# Mutating a nanobody against a Flavobacteriaceae START-like protein

A tryptophan on a β-strand stands out at this otherwise largely acidic site on a START-like domain-containing protein from Flavobacteriaceae. The binder is a 113-residue nanobody. Both the structures and each mutation's effect on binding are computed, not measured.

Target sequence: MYILSKIIFHTTNQMNEKIKYELEFPIHASPSLLYQYISTPSGLSEWYADNVNSRGELFKFIWDGAEEQAKLLTKKSGERIKFRWIDDEDEPYYFEIRIQVDEITKDVSIMITDFAEEDEVEESKMLWENQISDLKQVLGSA

Starting nanobody: QVQLVESGGGLVQPGRSLRLSCAASGYTISLYPMAWYRQAPGKQRELVASITRRGSTNYADSVKGRFTISRDNGKNTVYLQMNSLKPEDTAVYYCNVPQLNYWGQGTQVTVSS

Computed backbone of the complex, before any changes:
């Protein structure tokens, strides 16, 4: 019994252990405009999801009527916003969208910090690339 | 090439059950919320059930308590268990990846005596 329990625990790969990764996306936009797009329900609705609603710290991200909910963890005006999916509430995982301005060149970038299982990191990065491409298109037409 | 293939539809009597499957290929379902929609003749397509990446679920009021959406990420498959079927549930059922706008071809469910 004990040996079987130990073996089962040892051989049960925990699918919910995620690793942190970061991405940088150069972007042509003023930091103040960019902050509006990353930090408000209306801004996020232009590129991240079909519709975004919030009440207090609770954000609902909606794609074609299907929703995922996240809790706003922190934000720093003009700089960054950090969320945790409700499904990860008891876990240390989050995602963060941060505006970075190079001190020398003044080039603006979006920095993404996120978590994914090791075998899903590359597809997760491609999803971010597609979403940021949508943001760039919206900013180009604005 | 991304594909979604629905199966498990058919003709059943009221009060019976069906289980629909949606097998995905060309992408990893664990990264996305998944959804089932249905479209009855002459009506607009409606959301039936959705499931988040971690398994939280939402249902249309008309199916709550009767239908259960689930996912098996290891099989890259989403399911819809439909219990206590009513004639009003007659429709083509589609699975979908809402974030990517990927749709299957649909499977017909007909509930009649």
């Amino acid at each position: 019994m004990y040996i079987l329990s130990k073996i089962i625990f040892h051989t049960t790969n925990q699918m919910n252990e995620k690793i942190k990764y970061e991405l940088e996306f150069p972007i042509h936009a003023s930091p103040s405009l960019l902050y509006q797009y990353i930090s408000t329900p209306s801004g996020l609705s232009e590129w991240y999801a079909d519709n975004v609603n919030s009440r207090g710290e609770l954000f609902k991200f909606i794609w074609d009527g299907a929703e995922e909910q996240a809790k706003l963890l922190t934000k720093k005006s003009g700089e960054r916003i950090k969320f945790r999916w409700i499904d990860d509430e008891d876990e240390p995982y989050y995602f963060e969208i941060r505006i970075q301005v190079d001190e020398i060149t003044k080039d603006v970038s979006i920095m993404i910090t996120d978590f994914a299982e090791e075998d899903e990191v590359e597809e997760s990065k491609m999803l971010w690339e597609n979403q940021i491409s949508d943001l760039k298109q919206v900013l180009g037409s604005a | 090439q991304v594909q979604l293939v629905e199966s498990g539809g058919g003709l059943v009597q009221p009060g019976r059950s069906l289980r629909l499957s949606c097998a995905a290929s060309g992408y990893t379902i664990s990264l996305y919320p998944m959804a089932w929609y249905r479209q009855a003749p002459g009506k607009q397509r409606e959301l039936v059930a959705s499931i988040t990446r971690r398994g939280s679920t939402n249902y249309a009021d008309s199916v709550k308590g009767r239908f259960t959406i689930s996912r098996d990420n290891g099989k890259n498959t989403v399911y819809l268990q439909m219990n206590s079927l009513k004639p009003e549930d007659t429709a083509v059922y589609y699975c979908n990846v809402p974030q990517l706008n990927y749709w299957g071809q649909g499977t017909q469910v007909t509930v009649s005596s």

Numbering is sequential along each chain, with no antibody scheme applied. The tryptophan is target W63, which begins a stretch running through D64, G65, A66 and E67 to E68. The target also contributes W85, the loop residues D87 and D88, and a helix carrying E120, E123 and L127. At the start, the nanobody's CDR1 lies mostly against the helix, CDR2 meets E68 and the acidic loop, and CDR3 rests on W63. Each trial mutates the reference, meaning the best nanobody so far.

## Trial 1: L31H+Q99G

Binder L31 lies against target E120 and E123, and binder Q99 against target W63. The predicted verdict on L31H+Q99G is much weaker binding, so the reference stays. The variant has no reliable pose. Glycine probably gives up the tryptophan contact, though histidine may also fit the helix poorly.

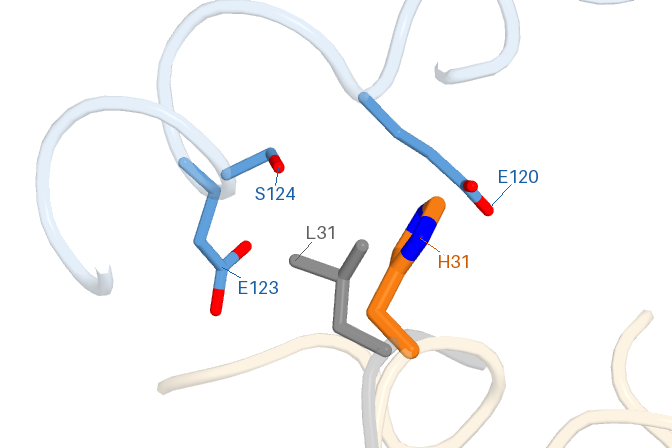
L31H, overlaid on the reference pose, is shown near target E120, E123 and S124, with the old side chain gray, the new one orange and target residues blue. The close-ups each come from a single predicted structure, whose polar contacts are dashed; the text goes by what most predictions agree on, which may be fewer bonds.

## Trial 2: S56N+L100I

Binder S56 hydrogen-bonds to target D87, while binder L100 only grazes target L127. The computed effect of S56N+L100I is about neutral, and it is not kept. The nanobody shifts, with N56 bonding to the backbone of target E67 and I100 meeting target N130. Other contacts are traded too, so gains and losses may cancel.

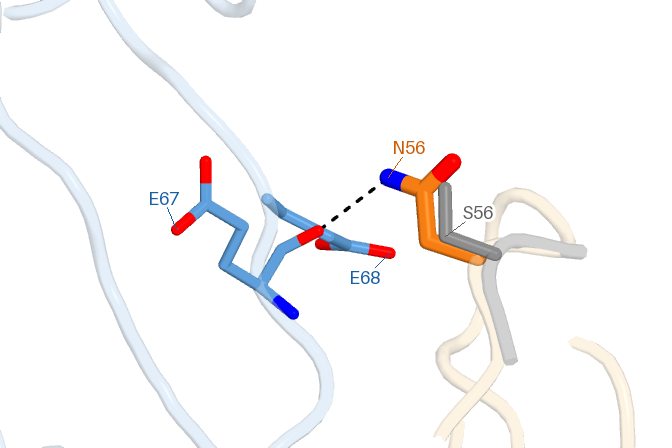
S56N is shown near target E67 and E68, with the old binder overlaid on the new pose.

## Trial 3: T28I+Y32R

Binder T28 hydrogen-bonds to target E123 through both backbone and side chain, and binder Y32 leans on target L127. With T28I+Y32R, predicted affinity decreases, and the pair is dropped. No dependable pose emerges. Isoleucine has no hydroxyl to offer the glutamate, and arginine, despite the acids nearby, may replace an aromatic ring poorly.

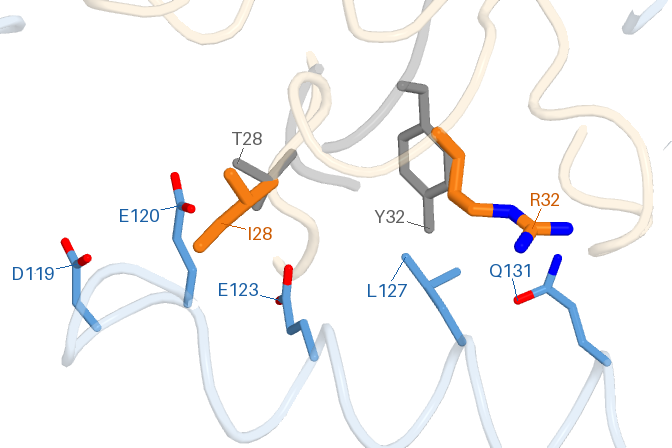
T28I+Y32R is shown with target D119, E120, E123, L127 and Q131.

## Trial 4: T28P+R54P

Binder T28 bonds to target E123, while binder R54 touches target D87, forms a salt bridge with D88 and sits near the like charge of K18. I'd call T28P+R54P a heavy loser for predicted binding, and the reference stands. The pose is uncertain, but proline lacks a backbone NH to donate and could distort either loop.

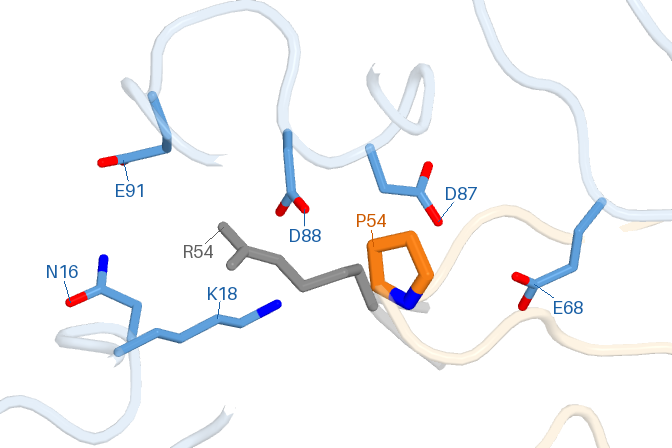
R54P is overlaid on the reference pose among target residues including K18, D87 and D88.

## Trial 5: R53N+R54S

Binder R53 forms a salt bridge with target E68 and lies against W85, and its neighbor R54 pairs with target D88. In modelled binding, R53N+R54S is a long step backward from the reference. The variant cannot be placed with confidence. Removing both positive charges from an acidic patch is a plausible cause, though their shares cannot be separated here.

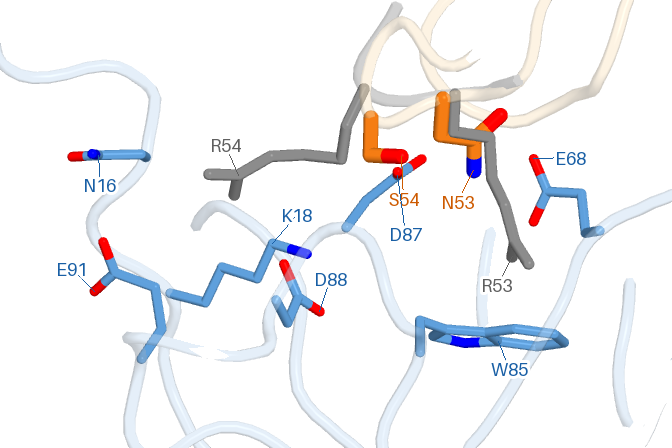
R53N+R54S is overlaid on the reference pose near target residues including E68, W85, D87 and D88.

## Trial 6: L31S+Q99S

Binder L31 covers target E120 and E123, and binder Q99 contacts target W63. By the prediction, L31S+Q99S likely diminishes binding greatly, and it is discarded. There is no trustworthy pose to inspect, but serine may be too short to maintain the packing at either site.

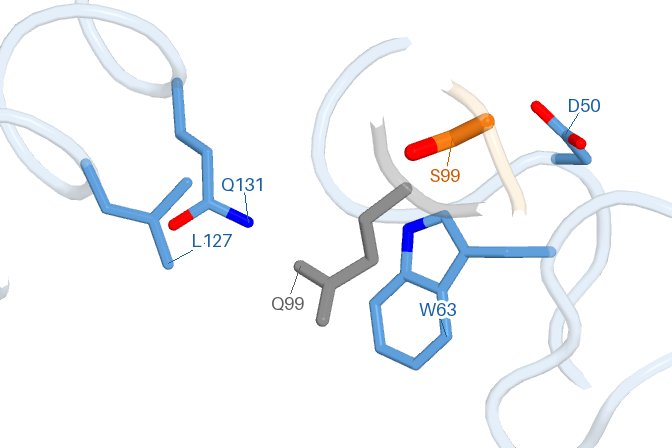
Q99S is overlaid on the reference pose with target D50, W63, L127 and Q131.

## Trial 7: P33L+P98A

Binder P33 rests against target E68, and binder P98 against target W63 and A66. The predicted verdict on P33L+P98A is much improved binding, and this becomes the reference.

L33 now reaches across target W63, A66 and E67, while A98 keeps the tryptophan contact. Binder L47 picks up target A66, although binder R53 loses its backbone hydrogen bond to target E68. Leucine probably covers the nonpolar part of the strands better, and removing the prolines may let the backbone settle. Neither mutation can claim the gain alone.

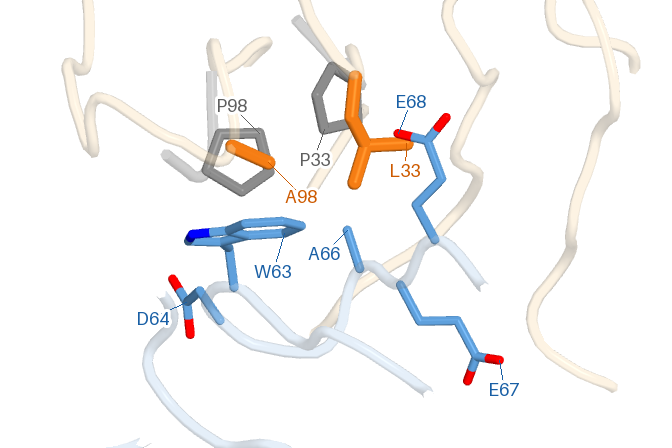
P33L+P98A is shown with target W63, D64, A66, E67 and E68.

## Trial 8: Y32D+T52S

In the new reference, binder Y32 lies on target E123 and L127 and hydrogen-bonds to E123. Binder T52 touches target E68 and bonds to D87. The computed effect of Y32D+T52S is strongly negative, so it is not adopted. S52 keeps both contacts, whereas D32 holds none steadily. That suggests the cost lies in replacing the ring with a negative charge beside an acidic helix.

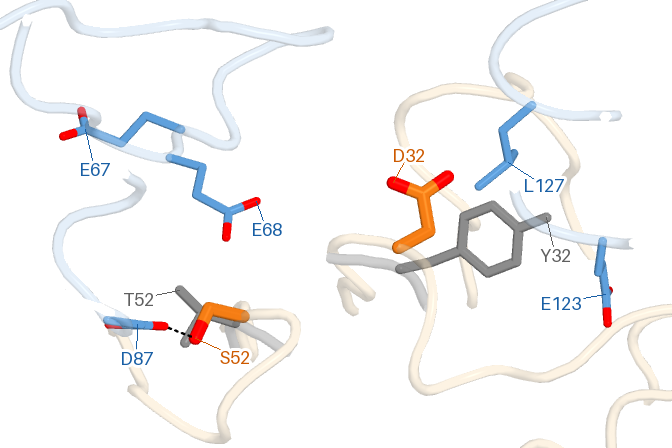
Y32D+T52S is shown with target E67, E68, D87, E123 and L127.

## Trial 9: R53K+A98G

Binder R53 engages target E68 and W85, and binder A98 sits on target W63. With R53K+A98G, expected affinity decreases, leaving the reference in place. K53 preserves the salt bridge but loses W85, and G98 hardly reaches W63. Packing thins at both tryptophans, which may explain why conserving the charge is not enough.

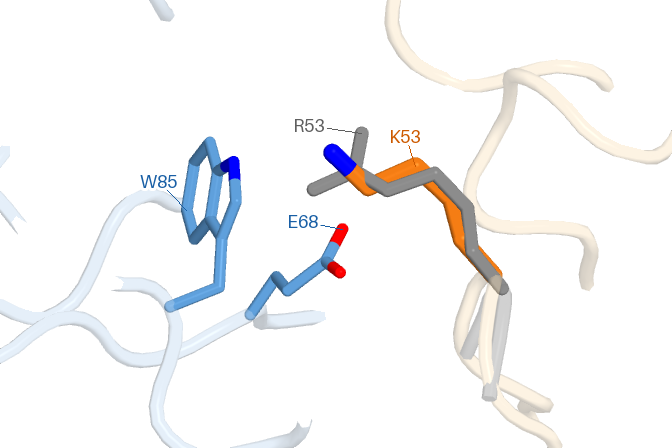
R53K is shown beside target E68 and W85.

## Trial 10: L33Y+T52K

Binder L33 spans target W63, A66 and E67, and binder T52 contacts target E68 and D87. I'd call L33Y+T52K a loser for predicted binding by a wide margin, and it is set aside. Without a reliable pose, I can only suspect that the larger side chains crowd the strands, whatever lysine gains from the nearby acids.

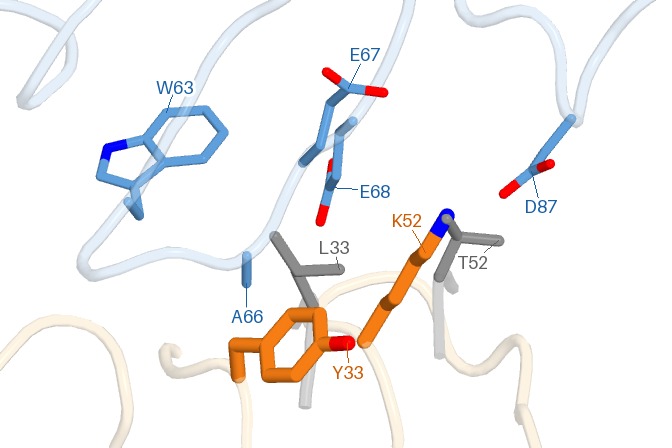
L33Y+T52K is shown with target W63, A66, E67, E68 and D87.

## Trial 11: R54A+N58D

Binder R54 contacts target D87 and pairs with D88, while binder N58 just brushes target E67. In modelled binding, R54A+N58D is neither a clear gain nor a clear loss, and the reference is unchanged. A54 still touches D87, and D58 has no lasting contact. The D88 salt bridge therefore looks dispensable, which points to R53 as the likelier source of the loss in trial 5.

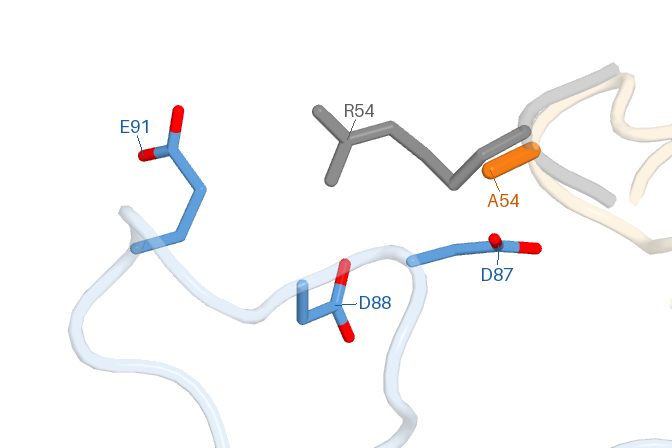
R54A is shown near target D87, D88 and E91.

## Trial 12: Y32P+L33A

Binder Y32 holds target E123 and L127, and binder L33 covers target W63, A66 and E67. The model says Y32P+L33A likely weakens binding severely, so it is dropped. P32 makes no stable contact, and A33 retains only W63. The nanobody shifts, and its T52 loses the bond to target D87. Shrinking two adjacent packing residues probably loosens its seat on both helix and strands.

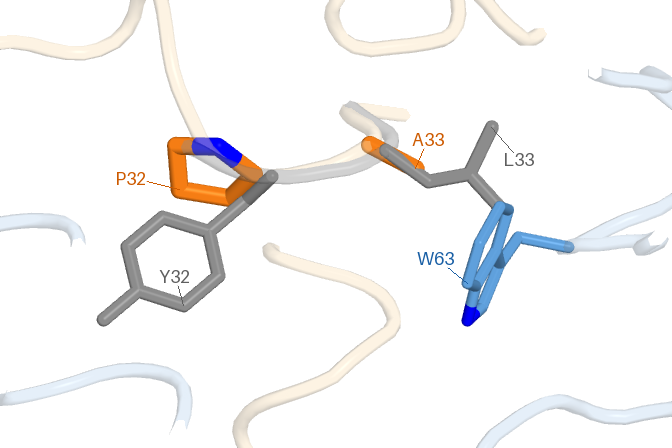
Y32P+L33A is shown with target W63, the old binder overlaid on the new pose.

## Trial 13: L100I+N101S

Binder L100 skims target L127, and binder N101 has no persistent target contact. The predicted verdict on L100I+N101S is improved binding, making it the new reference.

I100 still only skims L127, and S101 finds no steady partner. Binder Y37 gains a hydrogen bond to the backbone of target W63, but that bond also appears in trials 8, 9 and 11 without a net benefit. The contacts do not explain this gain.

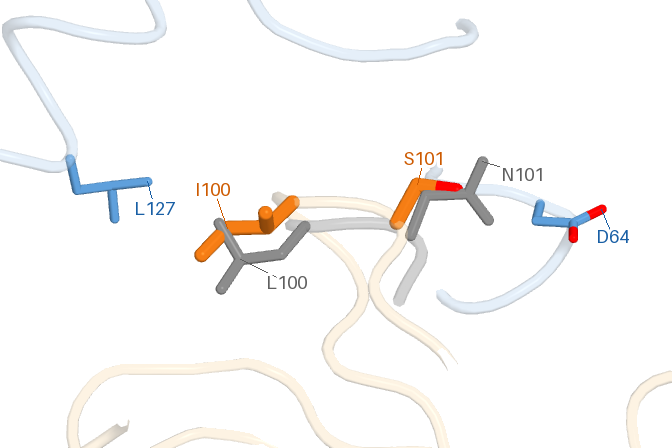
L100I+N101S is shown with target D64 and L127.

## Trial 14: Y27I+Y32N

Binder Y27 scarcely reaches target E123, whereas binder Y32 bonds to it and also covers target L127. The computed effect of Y27I+Y32N is negative, and the reference stays. I27 remains peripheral, N32 merely grazes L127, and binder T28 loses its packing against target E120. Even a neutral replacement thus seems unable to do the job of the ring at position 32.

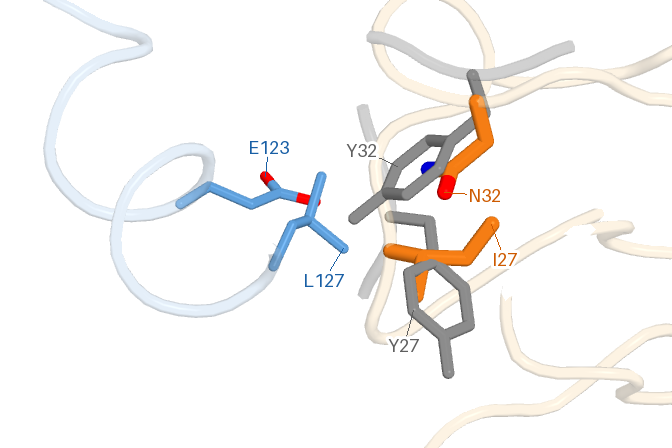
Y27I+Y32N is shown near target E123 and L127.

## Trial 15: L31S+L33F

Binder L31 rests on target E120 and E123, and binder L33 on target W63, A66 and E67. With L31S+L33F, predicted affinity falls sharply, and the pair is rejected. No convincing pose is found. L31S also features in the loss in trial 6, so phenylalanine's bulk may contribute but cannot be singled out.

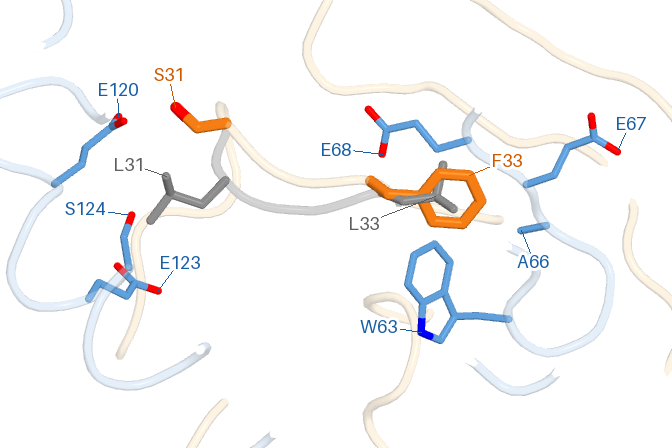
L31S+L33F is overlaid on the reference pose near target residues including W63, A66, E67, E120 and E123.

## The design carrying P33L+P98A+L100I+N101S

The best design overall comes from trial 13 and retains the mutations of trial 7. It is predicted to bind far better than the start, with a confidently modelled interface.

Final nanobody: QVQLVESGGGLVQPGRSLRLSCAASGYTISLYLMAWYRQAPGKQRELVASITRRGSTNYADSVKGRFTISRDNGKNTVYLQMNSLKPEDTAVYYCNVAQISYWGQGTQVTVSS

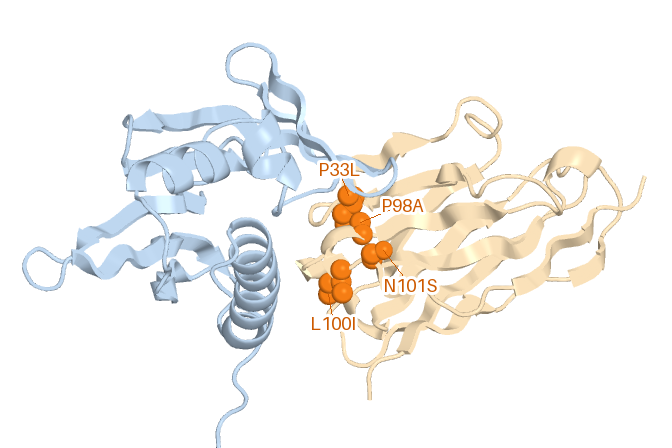
The whole final complex is shown with the target pale blue, the binder pale orange and the side chains that differ from the start as orange spheres.

## What this target wants from a binder

The predictions favor close packing, even on so acidic a surface. Around target W63 they favor leucine at binder position 33 together with alanine at 98, with Q99 alongside and framework Y37 and L47 holding the target's W63 to A66 stretch. Against the target helix they favor leucine at 31 and tyrosine at 32, as every variant that replaces either fares worse. The hydroxyls of binder T28 and S30 add hydrogen bonds to the helix's glutamates.

In CDR2, the favored design has arginine at 53, which serves both target E68 and W85, and small hydroxyl side chains at 52 and 56 for target D87. Binder position 54 appears to tolerate alanine. In CDR3, I100 with S101 is preferred for reasons the contacts leave open.

The predictions argue against trimming the packing residues to glycine or serine, introducing prolines into CDR1 or CDR2, enlarging positions 33 and 52 together, or putting an acid at 32. Because all the mutations come in pairs, each single-position preference remains an inference.